Student: Which surface of the bacterial lineage-specific thermal regulator protein does this 88-residue minibinder cover?

The target is: MDIKRNEDIPLSDNNPQSNSRVLRGTLNMLIMRVVRDSPTHGYGIMKQIEAESGDVLKLEEGSLYPALHRLEKEGLLTSEWRQSESNRRAKFYHLTQTGSTALIAEIANWDVVSAAVNRVVQA

The starting binder is: GNKELIKEIAKKAREGDKEGAVELLAELFRENGQDELAEYLLKEYEEFKDDEEFFFVGFVASAAIDVLEDNEEELDLLIEVLEAMANQ

Tutor: It covers a helical patch including target Y43, E61, Y65 and H69, and strands bearing target W81, R88, R89 and K91. All structures and binding effects here are computed, not measured. Each mutant is built on the best design so far, the template, and compared with it.

Student: Take K to R at position 3, K to E at position 7, A to E at position 63 and V to Y at position 67. Only A63 has a steady contact, with target W81. I need a binder at least as good as the template. Does this clear that bar?

Tutor: No, it is predicted to fall short, with no reliable pose. Glutamate may be a poor neighbour for that aromatic ring.

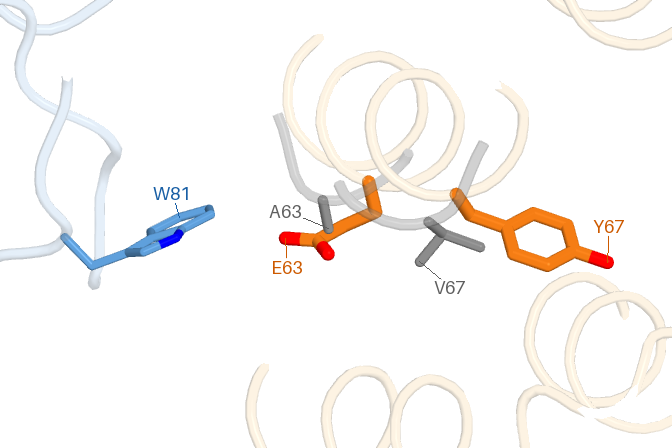
Binder A to E at position 63 and V to Y at position 67 near target W81, with old side chains gray, new ones orange and target residues blue. Each close-up shows one of several predicted models, with close polar atoms joined by dashes; a bond that most other predictions lack is treated as absent in the text.

Student: Is F to V at position 54, F to I at position 59 and D to W at position 66 predicted to bind better? F54 touches target Y43 and F59 target W81, while D66 hydrogen-bonds to W81 and pairs with target K91.

Tutor: No, predicted worse, and its placement is uncertain. Tryptophan cannot keep the salt bridge, which may contribute.

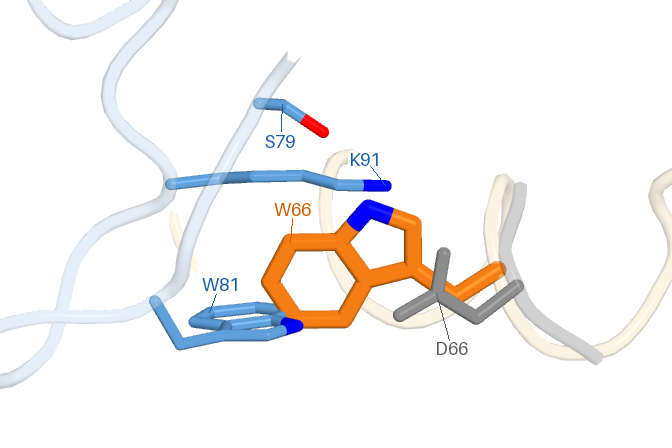
Binder D to W at position 66, overlaid on the template's pose near target W81 and K91.

Student: Gain, loss or no change from Q to E at position 34, E to P at position 52, F to L at position 56 and S to W at position 62? E52 grazes target R88; S62 sits against target W81 and K91.

Tutor: A predicted loss, without a trustworthy complex. Tryptophan may overfill the serine's space.

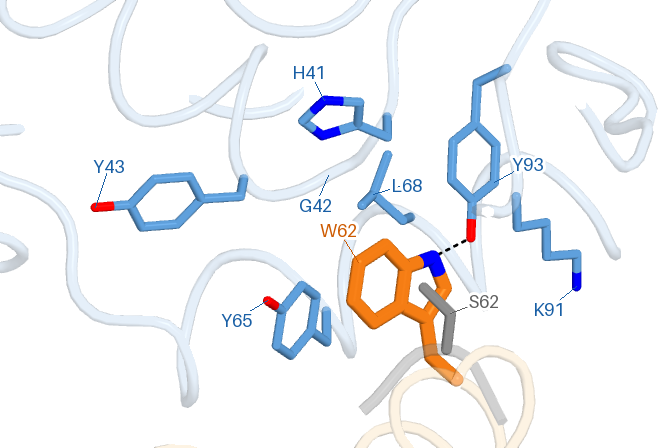
Binder S to W at position 62 near target Y65, K91 and Y93.

Student: Next come Y to W at position 40, F to D at position 55, A to N at position 63 and E to Q at position 83. The originals meet target R89, R88, W81 and G62, respectively. Does this at least match the template?

Tutor: No, it is predicted to bind less well, and no clear pose emerges. Losing F55's packing is one possible cause.

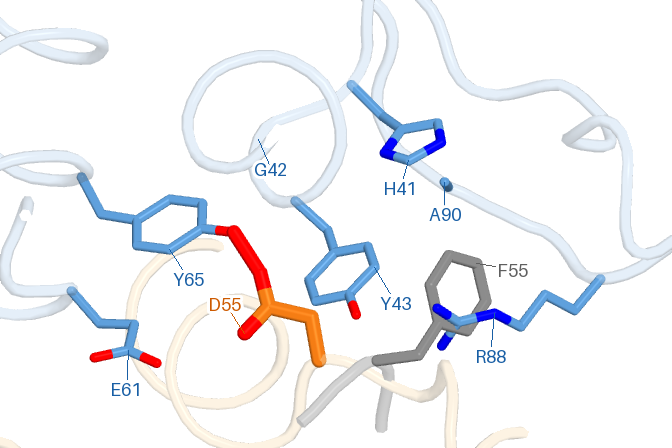
Binder F to D at position 55 near target Y43, R88 and A90.

Student: Do K to R at position 3, D to E at position 35 and A to E at position 63 make a better binder? Only A63 steadily touches the target, at W81.

Tutor: No, predicted worse, with the docking unresolved. Suspicion again falls on position 63, though that mutation isn't isolated.

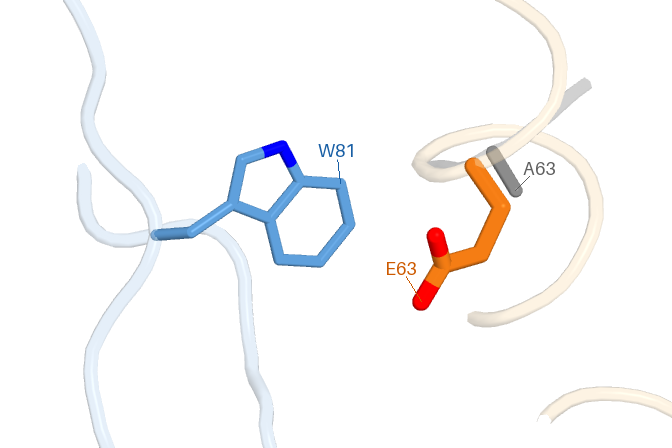
Binder A to E at position 63 beside target W81.

Student: Consider E to I at position 44, E to D at position 52, E to M at position 69 and E to Y at position 80. E44 pairs with target R88, which E52 brushes, and E69 grazes target H69. Gain, loss or neither?

Tutor: A computed loss, with no dependable pose. Removing the acid facing R88 may be costly.

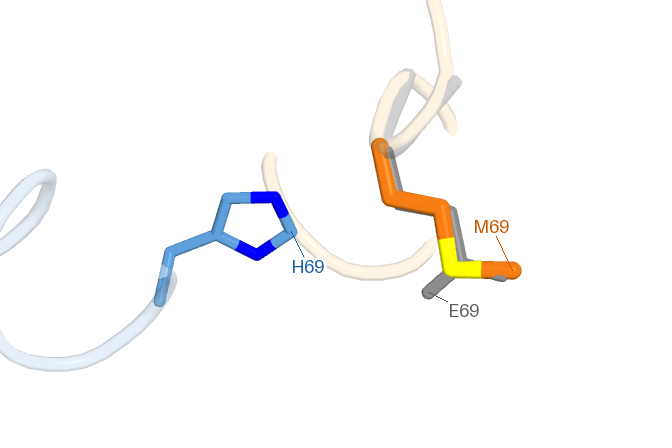
Binder E to M at position 69, overlaid on the template's pose near target H69.

Student: Does the binder hold its own with E to R at position 52, F to N at position 55 and L to N at position 75? E52 skims target R88, F55 rests on target R88 and A90, and L75 on target H69.

Tutor: No, it is predicted to fall short and cannot be placed reliably. Small polar asparagines probably replace hydrophobic packing poorly.

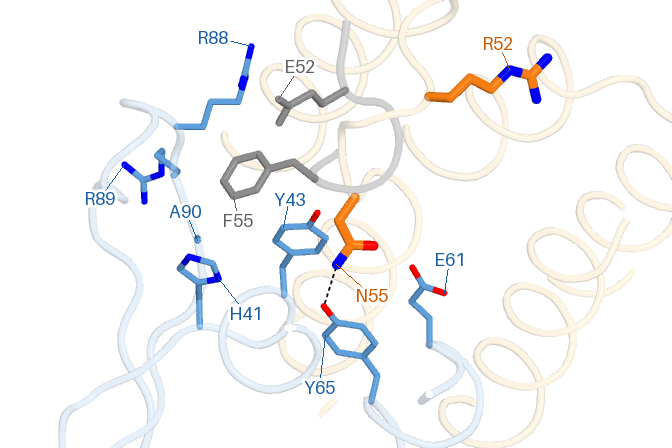
Binder F to N at position 55 and E to R at position 52 near target R88 and A90.

Student: Now Y to D at position 40, D to L at position 66, E to L at position 69 and D to L at position 76. Y40 hydrogen-bonds to target R89's backbone, D66 holds target W81 and K91, and the others brush target H69 and P66. Is this better?

Tutor: No, predicted worse, with no settled arrangement. Leucine can make neither of D66's polar bonds, a plausible cost.

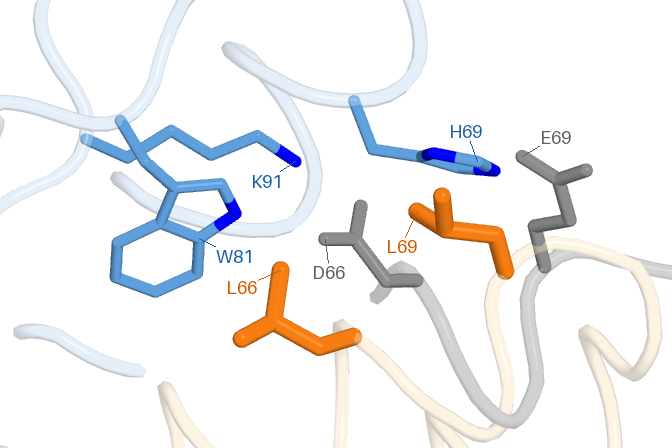
Binder D to L at position 66 and E to L at position 69, overlaid on the template's pose near target H69, W81 and K91.

Student: Gain, loss or no change from E to I at position 52, I to K at position 65 and E to L at position 83? E52 grazes target R88, I65 lies against target Y65 and H69, and E83 bonds to target G62's backbone.

Tutor: A predicted loss, and the pose is doubtful. Lysine may bury a charge against those rings.

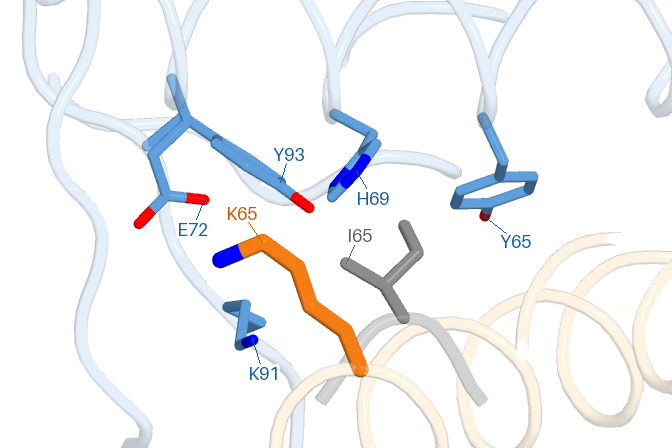
Binder I to K at position 65 near target Y65 and H69.

Student: Take S to T at position 62, A to E at position 63, N to S at position 71 and L to K at position 75. S62 and A63 adjoin target W81; L75 meets target H69. Is this at least as good?

Tutor: No, its predicted binding is weaker, with no convincing complex. Crowding around W81 could contribute.

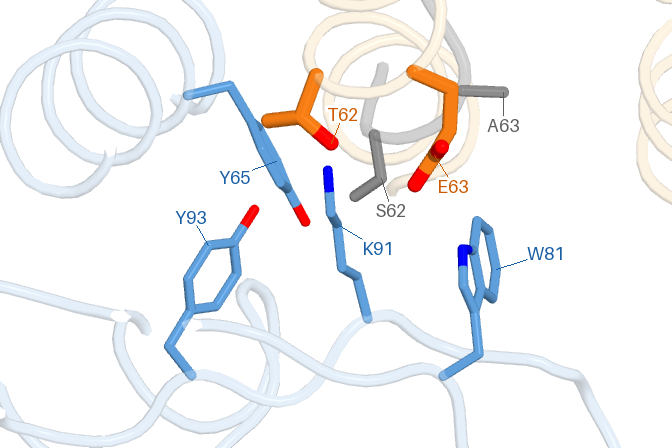
Binder S to T at position 62 and A to E at position 63 near target W81 and K91.

Student: Are F to M at position 54, V to I at position 60 and I to L at position 65 predicted to help? F54 touches target Y43, I65 touches target Y65 and H69, and V60 has no steady target partner.

Tutor: Yes, predicted far better, so this becomes the template. M54 and L65 keep those partners, and I60 stays off the target. Binder L82 gains target E61, while binder F48 loses target R88. These conservative swaps may refine the fit, but none can take sole credit.

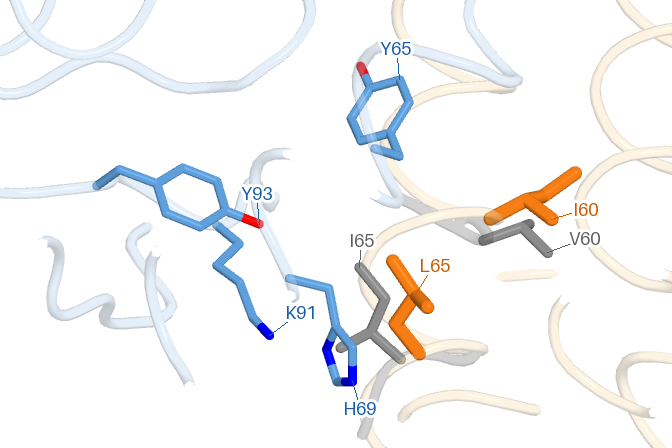
Binder I to L at position 65 and V to I at position 60, with target Y65 and H69.

Student: Gain, loss or no change from L to M at position 25, F to H at position 56 and E to D at position 83? Only E83 steadily meets the target, against G62 and near the like-charged E60.

Tutor: A large predicted loss. D83 loses G62 yet stays near E60. H56 reaches target Y43, while binder M54 leaves it for a backbone hydrogen bond to target R88. The shorter acid may keep the repulsion while giving up the packing.

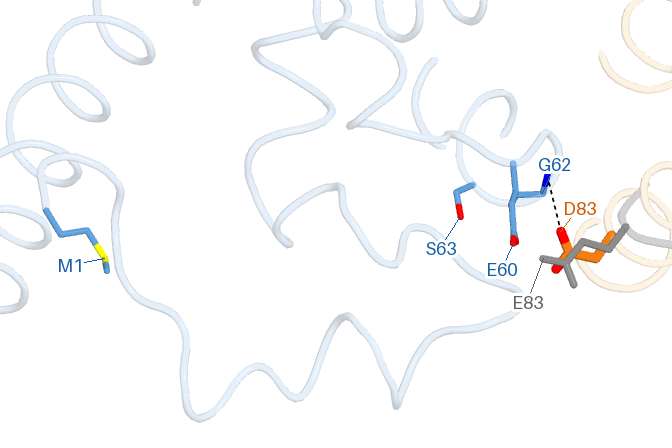
Binder E to D at position 83 near target E60 and G62.

Student: Next are Y to F at position 40, F to M at position 59 and L to I at position 65. Y40 bonds to target R89's backbone, F59 contacts target W81 and R89, and L65 target Y65 and H69. Does this meet the template's standard?

Tutor: No, it is predicted to fall far short. F40 still touches R89 but lacks the hydroxyl for that bond, M59 keeps only W81, and I65 keeps both partners. A looser hold on R89 may matter, as may lost packing on target E61 and G62.

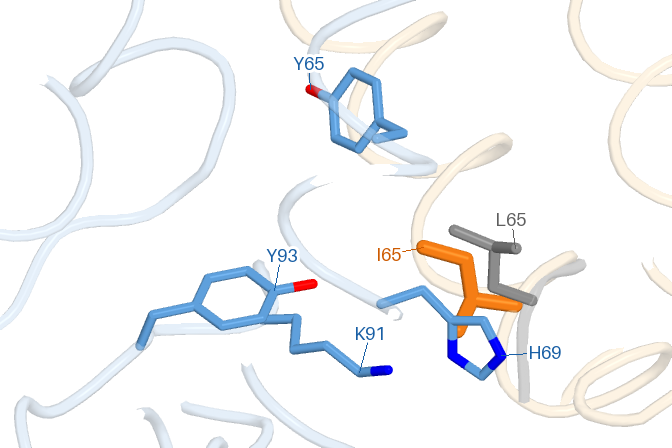
Binder L to I at position 65 near target Y65 and H69.

Student: Is Y to K at position 40, E to P at position 52 and A to E at position 63 an improvement? Y40 holds target R89, E52 now pairs with target R88, and A63 touches target W81.

Tutor: No, predicted far worse, with no credible pose. Disturbing these strand contacts together may be too much.

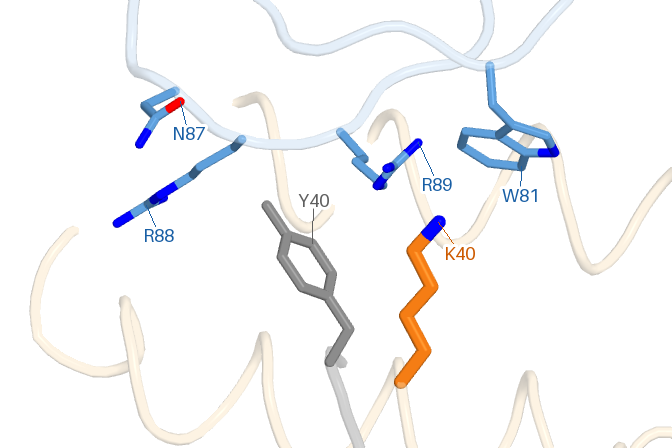
Binder Y to K at position 40 near target W81, R88 and R89.

Student: Consider L to W at position 37, F to W at position 55, S to Y at position 62 and D to M at position 66. L37 brushes target R89, F55 nestles among target H41, Y43, R88 and A90, and the others meet target W81 and K91. Gain, loss or neither?

Tutor: A large computed loss, with its position unresolved. Added bulk and the missing aspartate are both plausible causes.

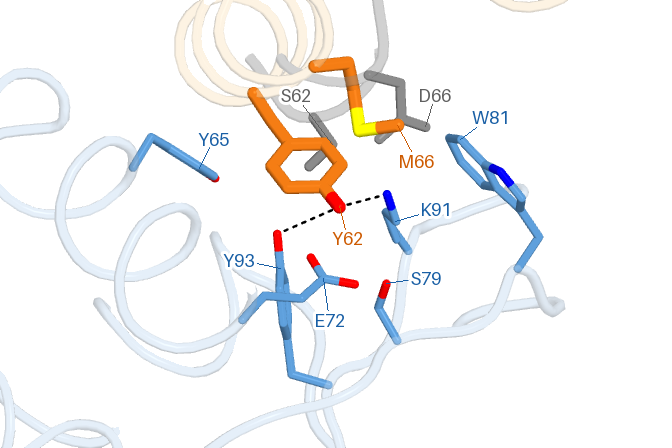
Binder S to Y at position 62 and D to M at position 66 near target W81 and K91.

Student: Now M to E at position 54, I to V at position 60, A to E at position 63 and L to I at position 65. M54 touches target Y43, A63 target W81, and L65 target Y65 and H69. Does this clear the bar?

Tutor: No, it is predicted to miss it widely. The replacements keep those partners, so glutamate can fit beside W81. However, binder D70 loses its salt bridge to target K73, and binder L82 leaves target E61. The contacts don't reveal which mutation is responsible.

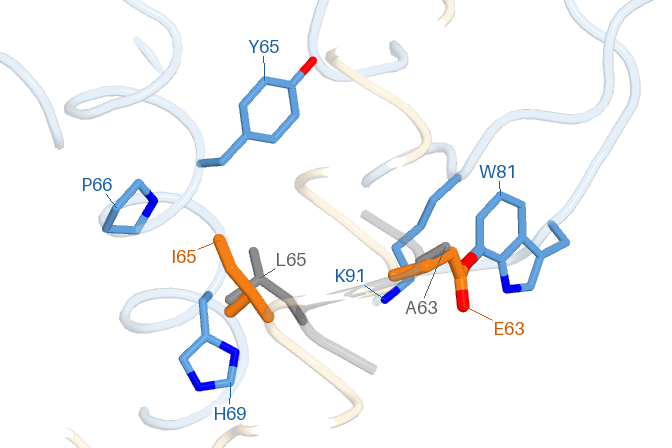
Binder L to I at position 65 and A to E at position 63 near target Y65, H69 and W81.

Student: Do L to A at position 41, E to D at position 44, E to D at position 53 and F to H at position 56 give a better binder? E44 now just grazes target R88; the rest lack steady target contacts.

Tutor: Yes, predicted better, and it becomes the template. D44 forms a salt bridge with R88, H56 brushes that arginine, and D53 touches target Y43. Binder F48 regains R88, while binder E52 and M54 release R88 and Y43, respectively. Better charge pairing at position 44 may help, though the mutations aren't separated.

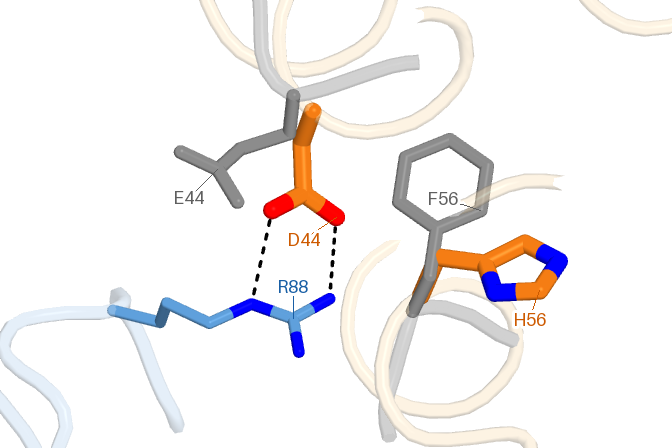
Binder E to D at position 44 and F to H at position 56 near target R88.

Student: Gain, loss or no change from D to Y at position 44, F to Y at position 55 and D to L at position 66? The aspartates pair with target R88 and K91, and F55 lies among target H41, Y43, S84, R88 and A90.

Tutor: A large predicted loss, without a reliable pose. Removing both acids probably contributes.

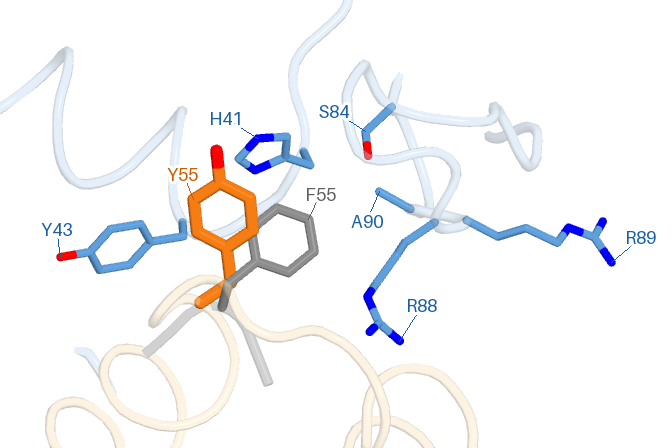
Binder F to Y at position 55 near target H41, Y43, S84, R88 and A90.

Student: Which design is best overall?

Tutor: The current template, predicted to bind far better than the start. It carries M54, I60 and L65 from one mutant, and A41, D44, D53 and H56 from another.

Its sequence is: GNKELIKEIAKKAREGDKEGAVELLAELFRENGQDELAEYALKDYEEFKDDEDMFHVGFIASAALDVLEDNEEELDLLIEVLEAMANQ

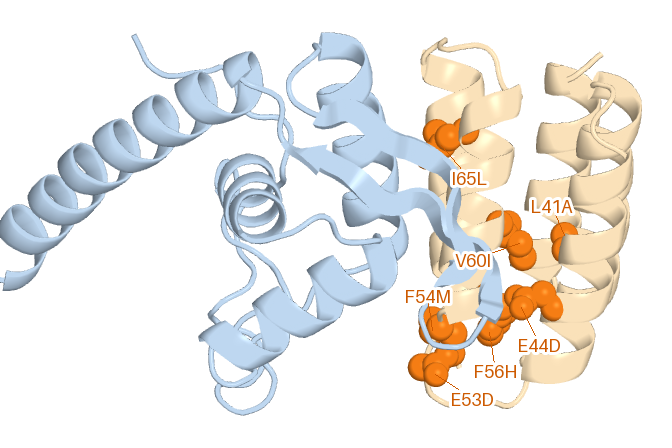
The whole final complex, with the target pale blue, the binder pale orange and side chains that differ from the start as orange spheres.

Student: What does this target want from a binder?

Tutor: The predictions favor acids facing its basic residues: binder E36, D44, D66 and D70 pair with target R89, R88, K91 and K73, respectively. Along the strands they favor phenylalanines at binder positions 55 and 59, and tyrosine at 40 for its backbone hydrogen bond. On the helical patch they favor leucine at binder position 65 against target Y65 and H69, with hydrophobic binder I79 and L82 over target G62.

Because the mutations come in groups, each preference is an inference. The predictions argue against enlarging binder S62 or A63 beside target W81, putting small polar residues at binder position 55, or giving up the acids at binder positions 44 and 66.